The target is a DUF1694 domain-containing protein from an unclassified Desulfosporosinus.

Target sequence: MTTDRANEIGTLSPKSRLEQALSLGGRVPELKKEERMLYLGELRERVIRKLSKKQVANPSIFPEIKEALKDKRTIKMLINGDLSYKFTDKYIKLAKEVGKPFTIIHNSELKGDTGLAVISDQAIDITNIDI

Starting minibinder: SHYEFKNGPEPKTRIYLISEDGEPLVPVTSQAKSKEEEDRLTKALHDIFVALIEAKKAAVAAAQ

This is the structural model for those sequences.
Amino acid sequence: MTTDRANEIGTLSPKSRLEQALSLGGRVPELKKEERMLYLGELRERVIRKLSKKQVANPSIFPEIKEALKDKRTIKMLINGDLSYKFTDKYIKLAKEVGKPFTIIHNSELKGDTGLAVISDQAIDITNIDI
Amino acid sequence: SHYEFKNGPEPKTRIYLISEDGEPLVPVTSQAKSKEEEDRLTKALHDIFVALIEAKKAAVAAAQ
């Protein structure tokens, strides 16, 4: 019998929630969730550059995004699925041109104003990710 | 809910419809012969994907 049956009785304490997280076999969906929801599911430390939703809607491409896509540390570009495709199409084409994959994130828990993020496979902690 | 629409990097674009709620999603391999055709296909597939998300949301709401 698992130890988790007791949790249906009352309010989970901080300790009980930690025990549940540890029992998930090394994947902890609650770790840094607030931060990940600000950056389209990624840790802030992995963001090379981001645009706000308003910036993505600008008809002109911000050239800093092309430079970020060309960075050899870049593994992918994330796009906020709340944005109309008419605004994101130009960045999707740009990622294809440079040869980097893209992902459009449709997640109802996203927060903040991030419309697009260029993501590294490393913890790079770039100071100025905004444009 | 969380859904992702993404492509693979090489040699041809592969479109993956991914649902956090479970399967299924089946990769769609692009047979596009030009960048213009691939771009049209990408948008068309994304439109279908959004429609599937909306249908899923409606089904969940009806079951509430």

Every structure and effect described here comes from prediction, and no binding was measured.

The first step makes the binder changes S1Q and P24V. S1 forms backbone hydrogen bonds with target S108, while P24 has no lasting contact. The pair seems to diminish predicted affinity sharply. No reliable complex emerges, for reasons the contacts leave unclear, and the starting binder remains the working design.

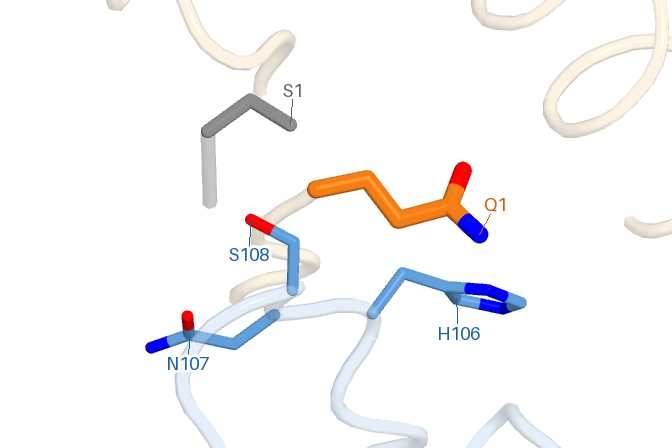
S1Q is overlaid on the starting pose near target H106, N107 and S108, with the old side chain gray, the new one orange and target residues blue. Dashes in these pictures mark polar contacts in a single prediction; only those that persist from model to model count as bonds in the text.

S1G revisits the residue paired with target S108, alongside K56F, which lies away from the interface. The predicted effect on affinity is strongly detrimental. The binder's placement becomes uncertain. Glycine may loosen the terminus, or phenylalanine may disturb its surroundings, and neither is kept.

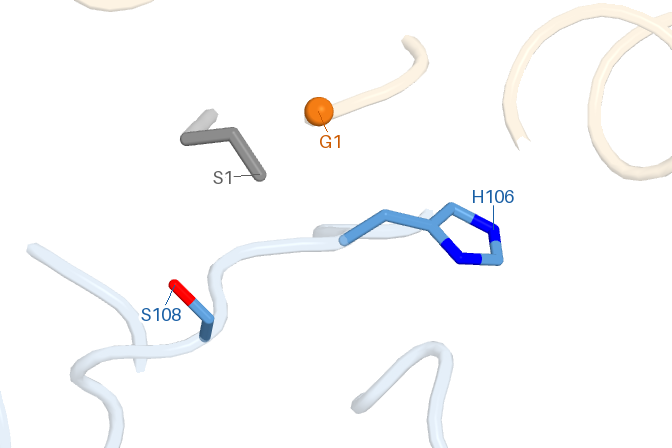
S1G is overlaid on the starting pose near target H106 and S108.

Y3E alters a loop residue whose backbone pairs with target H106, and E38H a helix residue that grazes target K96. Against the target, they make for a much worse predicted binder, with no dependable pose. Glutamate could still supply the backbone bond, so the lost ring or the altered helix charge may be responsible.

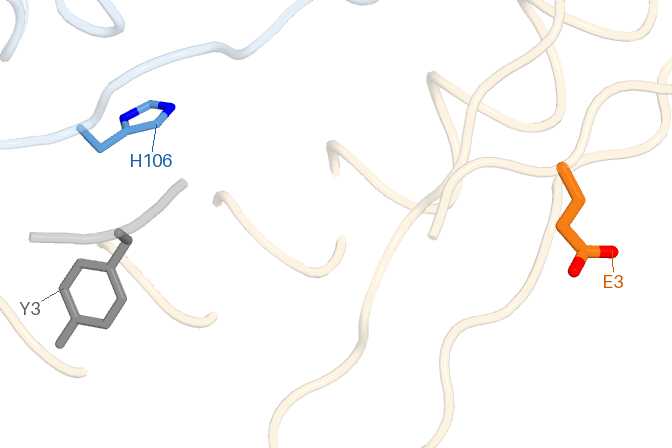
Y3E is overlaid on the starting pose beside target H106.

N7F and G8E fall in the binder's first strand. N7 rests against target P101 and F102 and hydrogen-bonds to the F102 backbone, while G8 only brushes P101. The changes seem to enhance predicted affinity. F7 keeps the backbone pairing and packs against target F102 and K96, whereas E8 still only brushes P101. Binder P9 now meets target K100 and P101, and binder T42 packs against K96. A ring covering F102 and the hydrocarbon stem of K96 is a plausible cause, though the two changes are not separated. Both enter the working design.

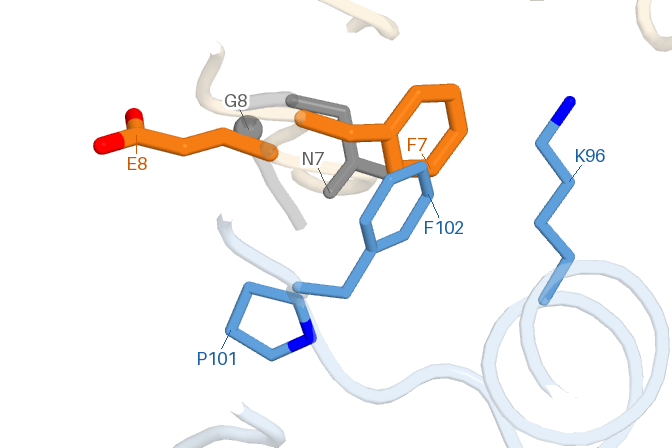
N7F and G8E are shown with target K96, P101 and F102.

E4I replaces a glutamate lying against target T103 and I105, and P27I a proline with no regular contact. No appreciable effect on affinity is expected. I4 touches only T103, I27 stays off the interface, and binder K6 loses its contact with T103. Added hydrophobicity apparently buys no extra packing, and the working design stands.

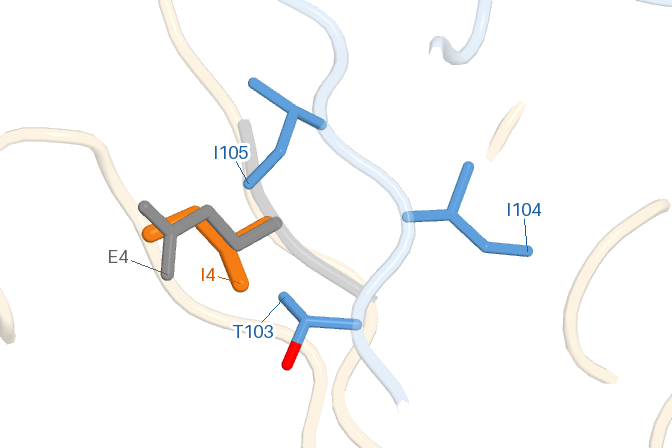
E4I is shown with target T103, I104 and I105.

E4I, at the contact with target T103 and I105, is next paired with P9F, whose proline rests on target K100 and P101. This makes for a far worse predicted binder, without a credible pose. Since E4I was tolerated in the previous step, suspicion falls on P9F in this combination.

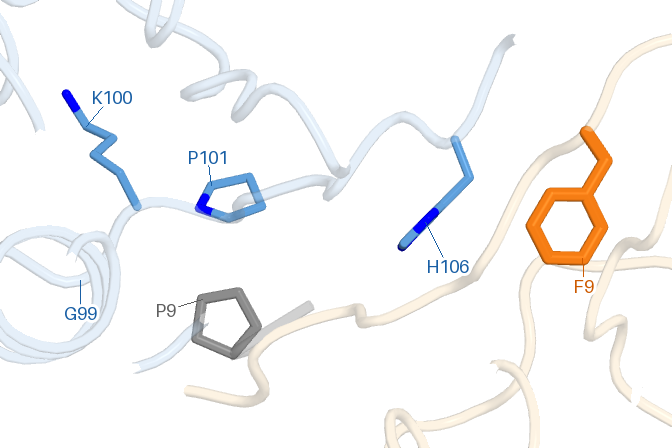
P9F is overlaid on the working design's pose with target G99, K100, P101 and H106.

P9F again replaces the proline beside target K100 and P101, now with P27I outside the interface. The pair seems to diminish computed affinity greatly, and no settled complex appears. Phenylalanine may fit poorly where proline sat, at least with these partners.

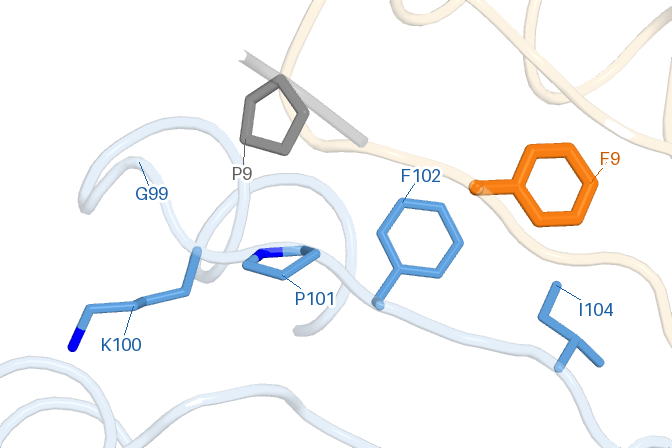
P9F is overlaid on the working design's pose with target G99, K100, P101, F102 and I104.

F7W enlarges the ring against target K96 and F102, while P9Q replaces the proline against K100 and P101. The expected effect on affinity is severely detrimental. The model cannot place the binder with confidence. Tryptophan may crowd its site, or glutamine may not make up for the proline's packing.

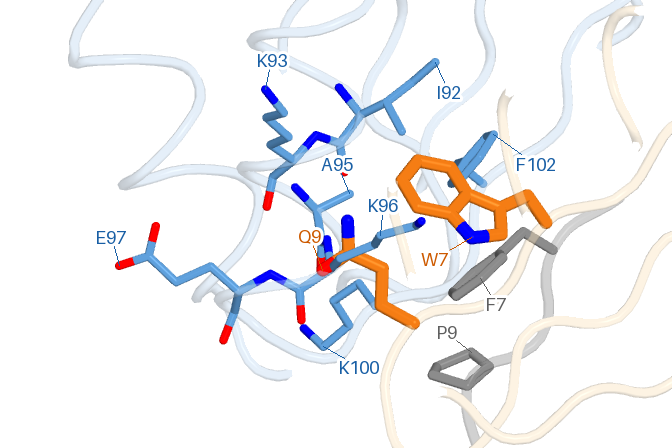
F7W and P9Q are overlaid on the working design's pose with target I92, K93, A95, K96, E97, K100 and F102.

In the binder's helix, K43Y changes a lysine lying against target Y85, and V50H a valine at the fringe of target H106. Together they make for a much worse predicted binder. Y43 leaves Y85 to touch and hydrogen-bond with target D89, and H50 remains marginal. Binder K6 and T42 also lose their packing against target T103 and K96, respectively. The new hydrogen bond apparently does not repay these losses, and the pair is dropped.

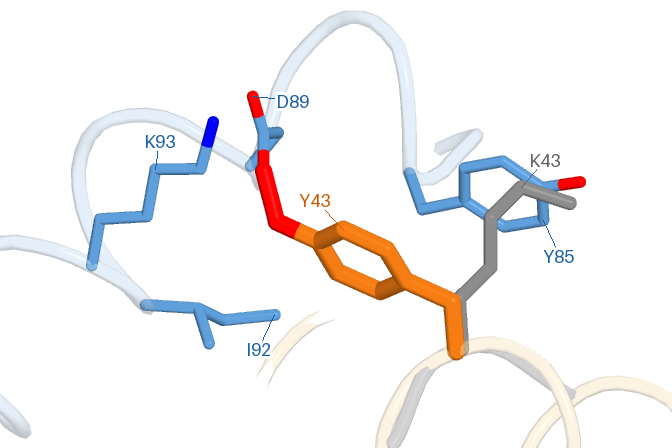
K43Y is shown with target Y85, D89, I92 and K93.

Y3N and F49R both concern target H106, which pairs with the Y3 backbone and packs against F49. They seem to diminish predicted affinity steeply, leaving the pose unresolved. Exchanging two aromatic rings for polar side chains may strip away the nonpolar support around this histidine.

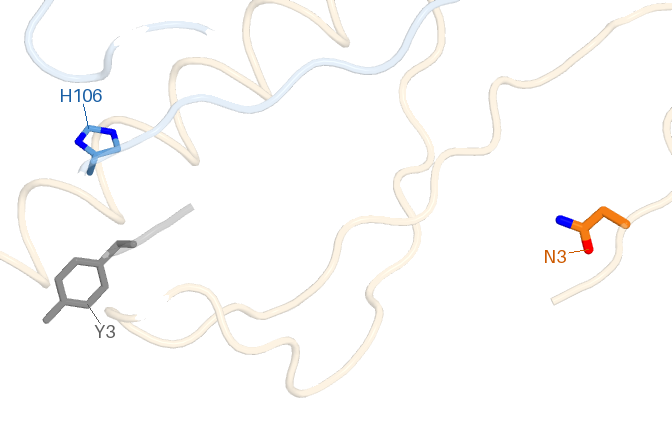
Y3N is overlaid on the working design's pose beside target H106.

Y3M and E4Q alter neighbors that touch target H106 and the T103 and I105 pair, respectively. The modelled effect on affinity is heavily detrimental, and no reliable pose forms. All three replacements of Y3 remove its ring and fare badly, which suggests that the ring matters, although each comes with a second change.

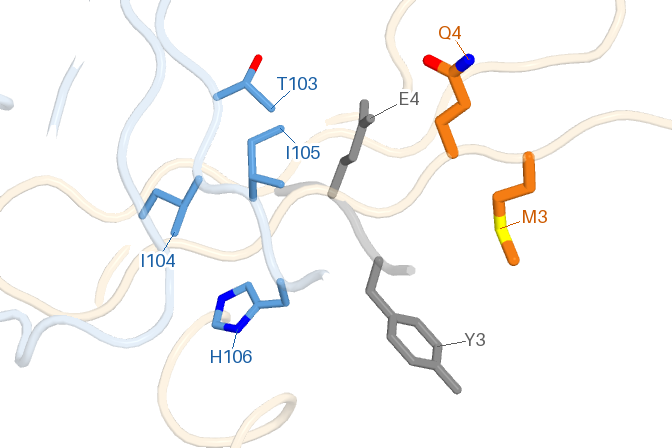
Y3M and E4Q are overlaid on the working design's pose with target T103, I104, I105 and H106.

H2F replaces a histidine against target N107, and E8K reverses a charge at the edge of target P101. The result is a far worse predicted binder with an uncertain placement. Lysine may be unwelcome near the target's many lysines, or phenylalanine may suit the polar N107 poorly. Neither is retained.

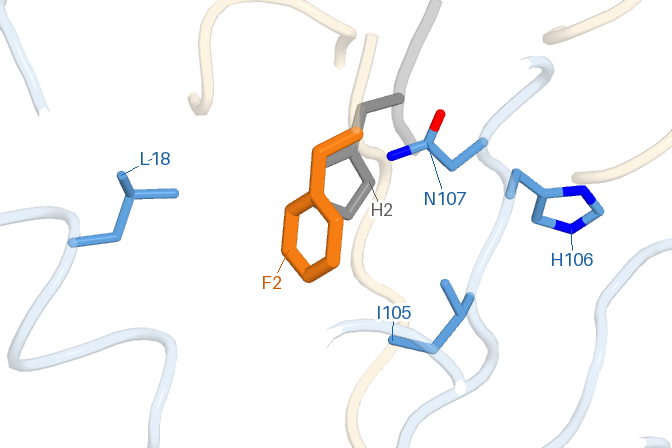
H2F is shown with target L18, I105, H106 and N107.

P9F, at the proline touching target K100 and P101, is now combined with R40E, a helix position without a persistent contact. The pair seems to enhance predicted affinity greatly. The pose shifts, and the binder's strand slides along the target's by two residues. F9 takes over the former role of F7, packing against target K96 and F102 and pairing with the F102 backbone. F7 moves to target I104, F5 to H106 and Y3 to S108, although Y3 also packs against H106. Binder H2 leaves target N107 to hydrogen-bond with E109, and S1 gives up its backbone pairing with S108.

Side chains alternate between the faces of a strand, so this slide keeps the aromatic residues on one face while extending their row. E40 makes no lasting contact, yet P9F fared badly with both earlier partners. The charge reversal may therefore help indirectly, perhaps by suiting a lysine-rich surface. Both changes join the working design.

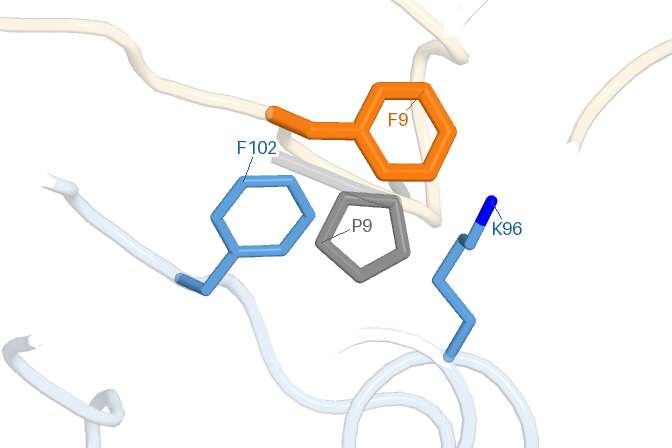
P9F is shown with target K96 and F102, with the previous binder overlaid on the new pose.

E4Y replaces a glutamate that now hydrogen-bonds to target N107, and F7L a ring now against target F102 and I104. The predicted effect on affinity is strongly detrimental, with no trustworthy pose. Leucine may underfill the hydrophobic site, or tyrosine may forfeit the polar contact.

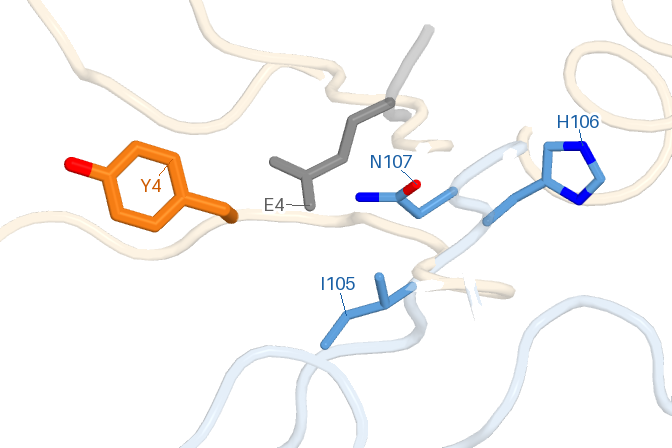
E4Y is overlaid on the working design's pose with target I105, H106 and N107.

K6Y changes a lysine lying across target T103 and I105, and F49W a ring resting on target I104. They make for a much worse predicted binder, and no clear docking position survives. Either bulkier side chain could crowd the interface.

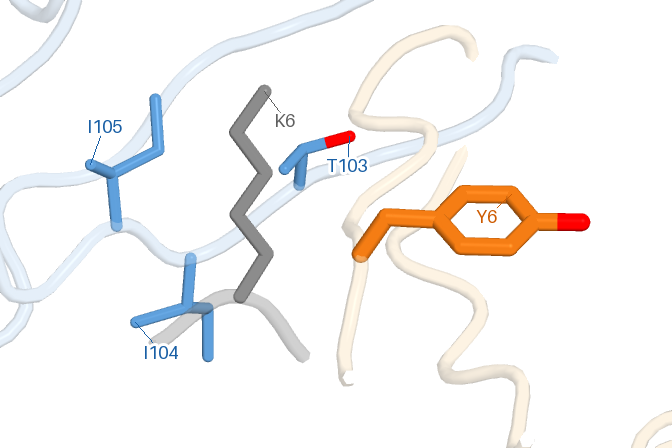
K6Y is overlaid on the working design's pose with target T103, I104 and I105.

F9D replaces the ring against target K96 and F102, while K43R alters the lysine against target Y85. The pair seems to diminish computed affinity drastically, and the pose is lost. Aspartate is the likelier cause, since it cannot reproduce the ring's nonpolar packing, but arginine is not tested alone.

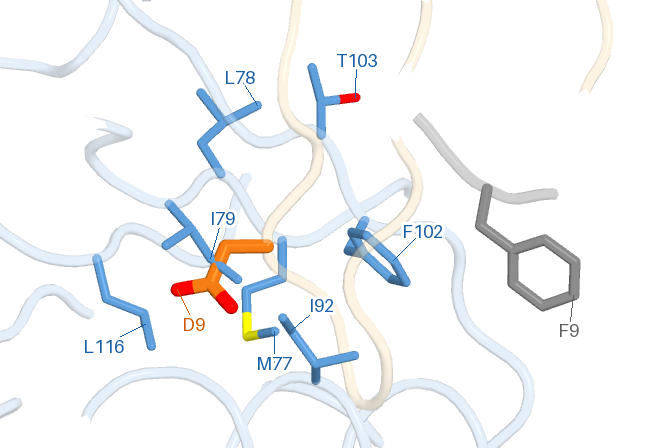
F9D is overlaid on the working design's pose with target M77, L78, I79, I92, F102, T103 and L116.

K6I and K43I replace the lysines touching target T103 and I105, and target Y85, respectively. The expected effect on affinity is severely detrimental, without a convincing complex. Short, branched isoleucine may lack the reach of lysine, and two positive charges are also lost. The working design is unchanged.

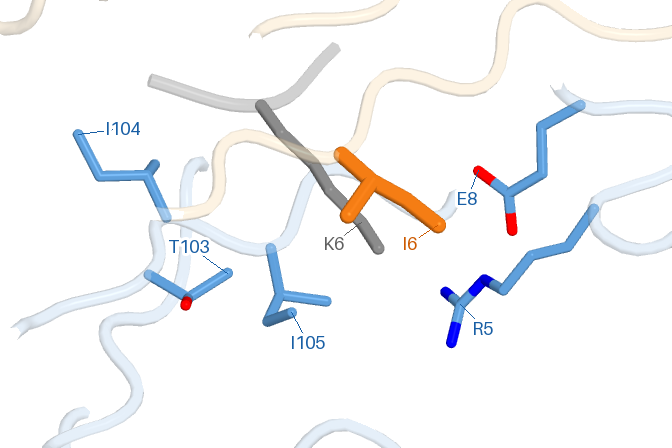
K6I is shown with target R5, E8, T103, I104 and I105.

The best design overall carries N7F, G8E, P9F and R40E. It is predicted to bind far better than the start, with a confidently modelled interface.

Final sequence: SHYEFKFEFEPKTRIYLISEDGEPLVPVTSQAKSKEEEDELTKALHDIFVALIEAKKAAVAAAQ

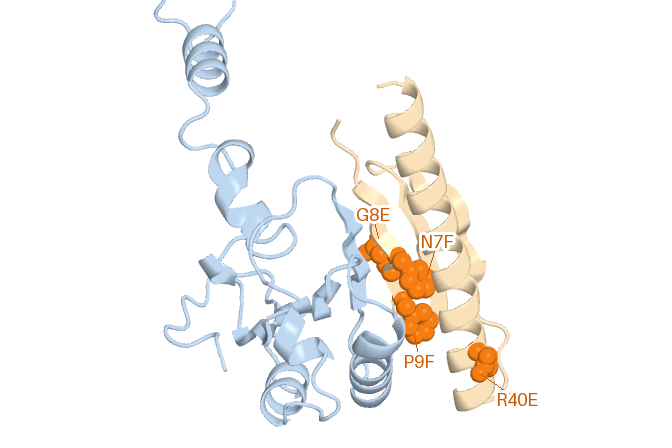
The final complex shows the target in pale blue and the binder in pale orange, with side chains that differ from the start as orange spheres.

The predictions favor a binder that pairs its backbone with target F102, I104, H106 and S108 and presents an aromatic row at positions 3, 5, 7 and 9. Within that row, F9 covers target K96 and F102, and F7 covers F102 and I104. The opposite face suits long polar side chains: E4 hydrogen-bonds to target N107, K6 lies over T103 and I105, and E8 bonds to T103 and forms a salt bridge with K76.

On the binder's helix, the favored arrangement has acidic D39 and hydroxyl-bearing T42 at target K96, K43 and H46 against Y85, and nonpolar F49 and I53 against I104 and H106. Phenylalanine at position 9 is favored only in the company of E40. The predictions discourage removing the strand's rings, enlarging F7 or F49 to tryptophan, and replacing K6 or K43, though each of these cautions rests on changes made in pairs.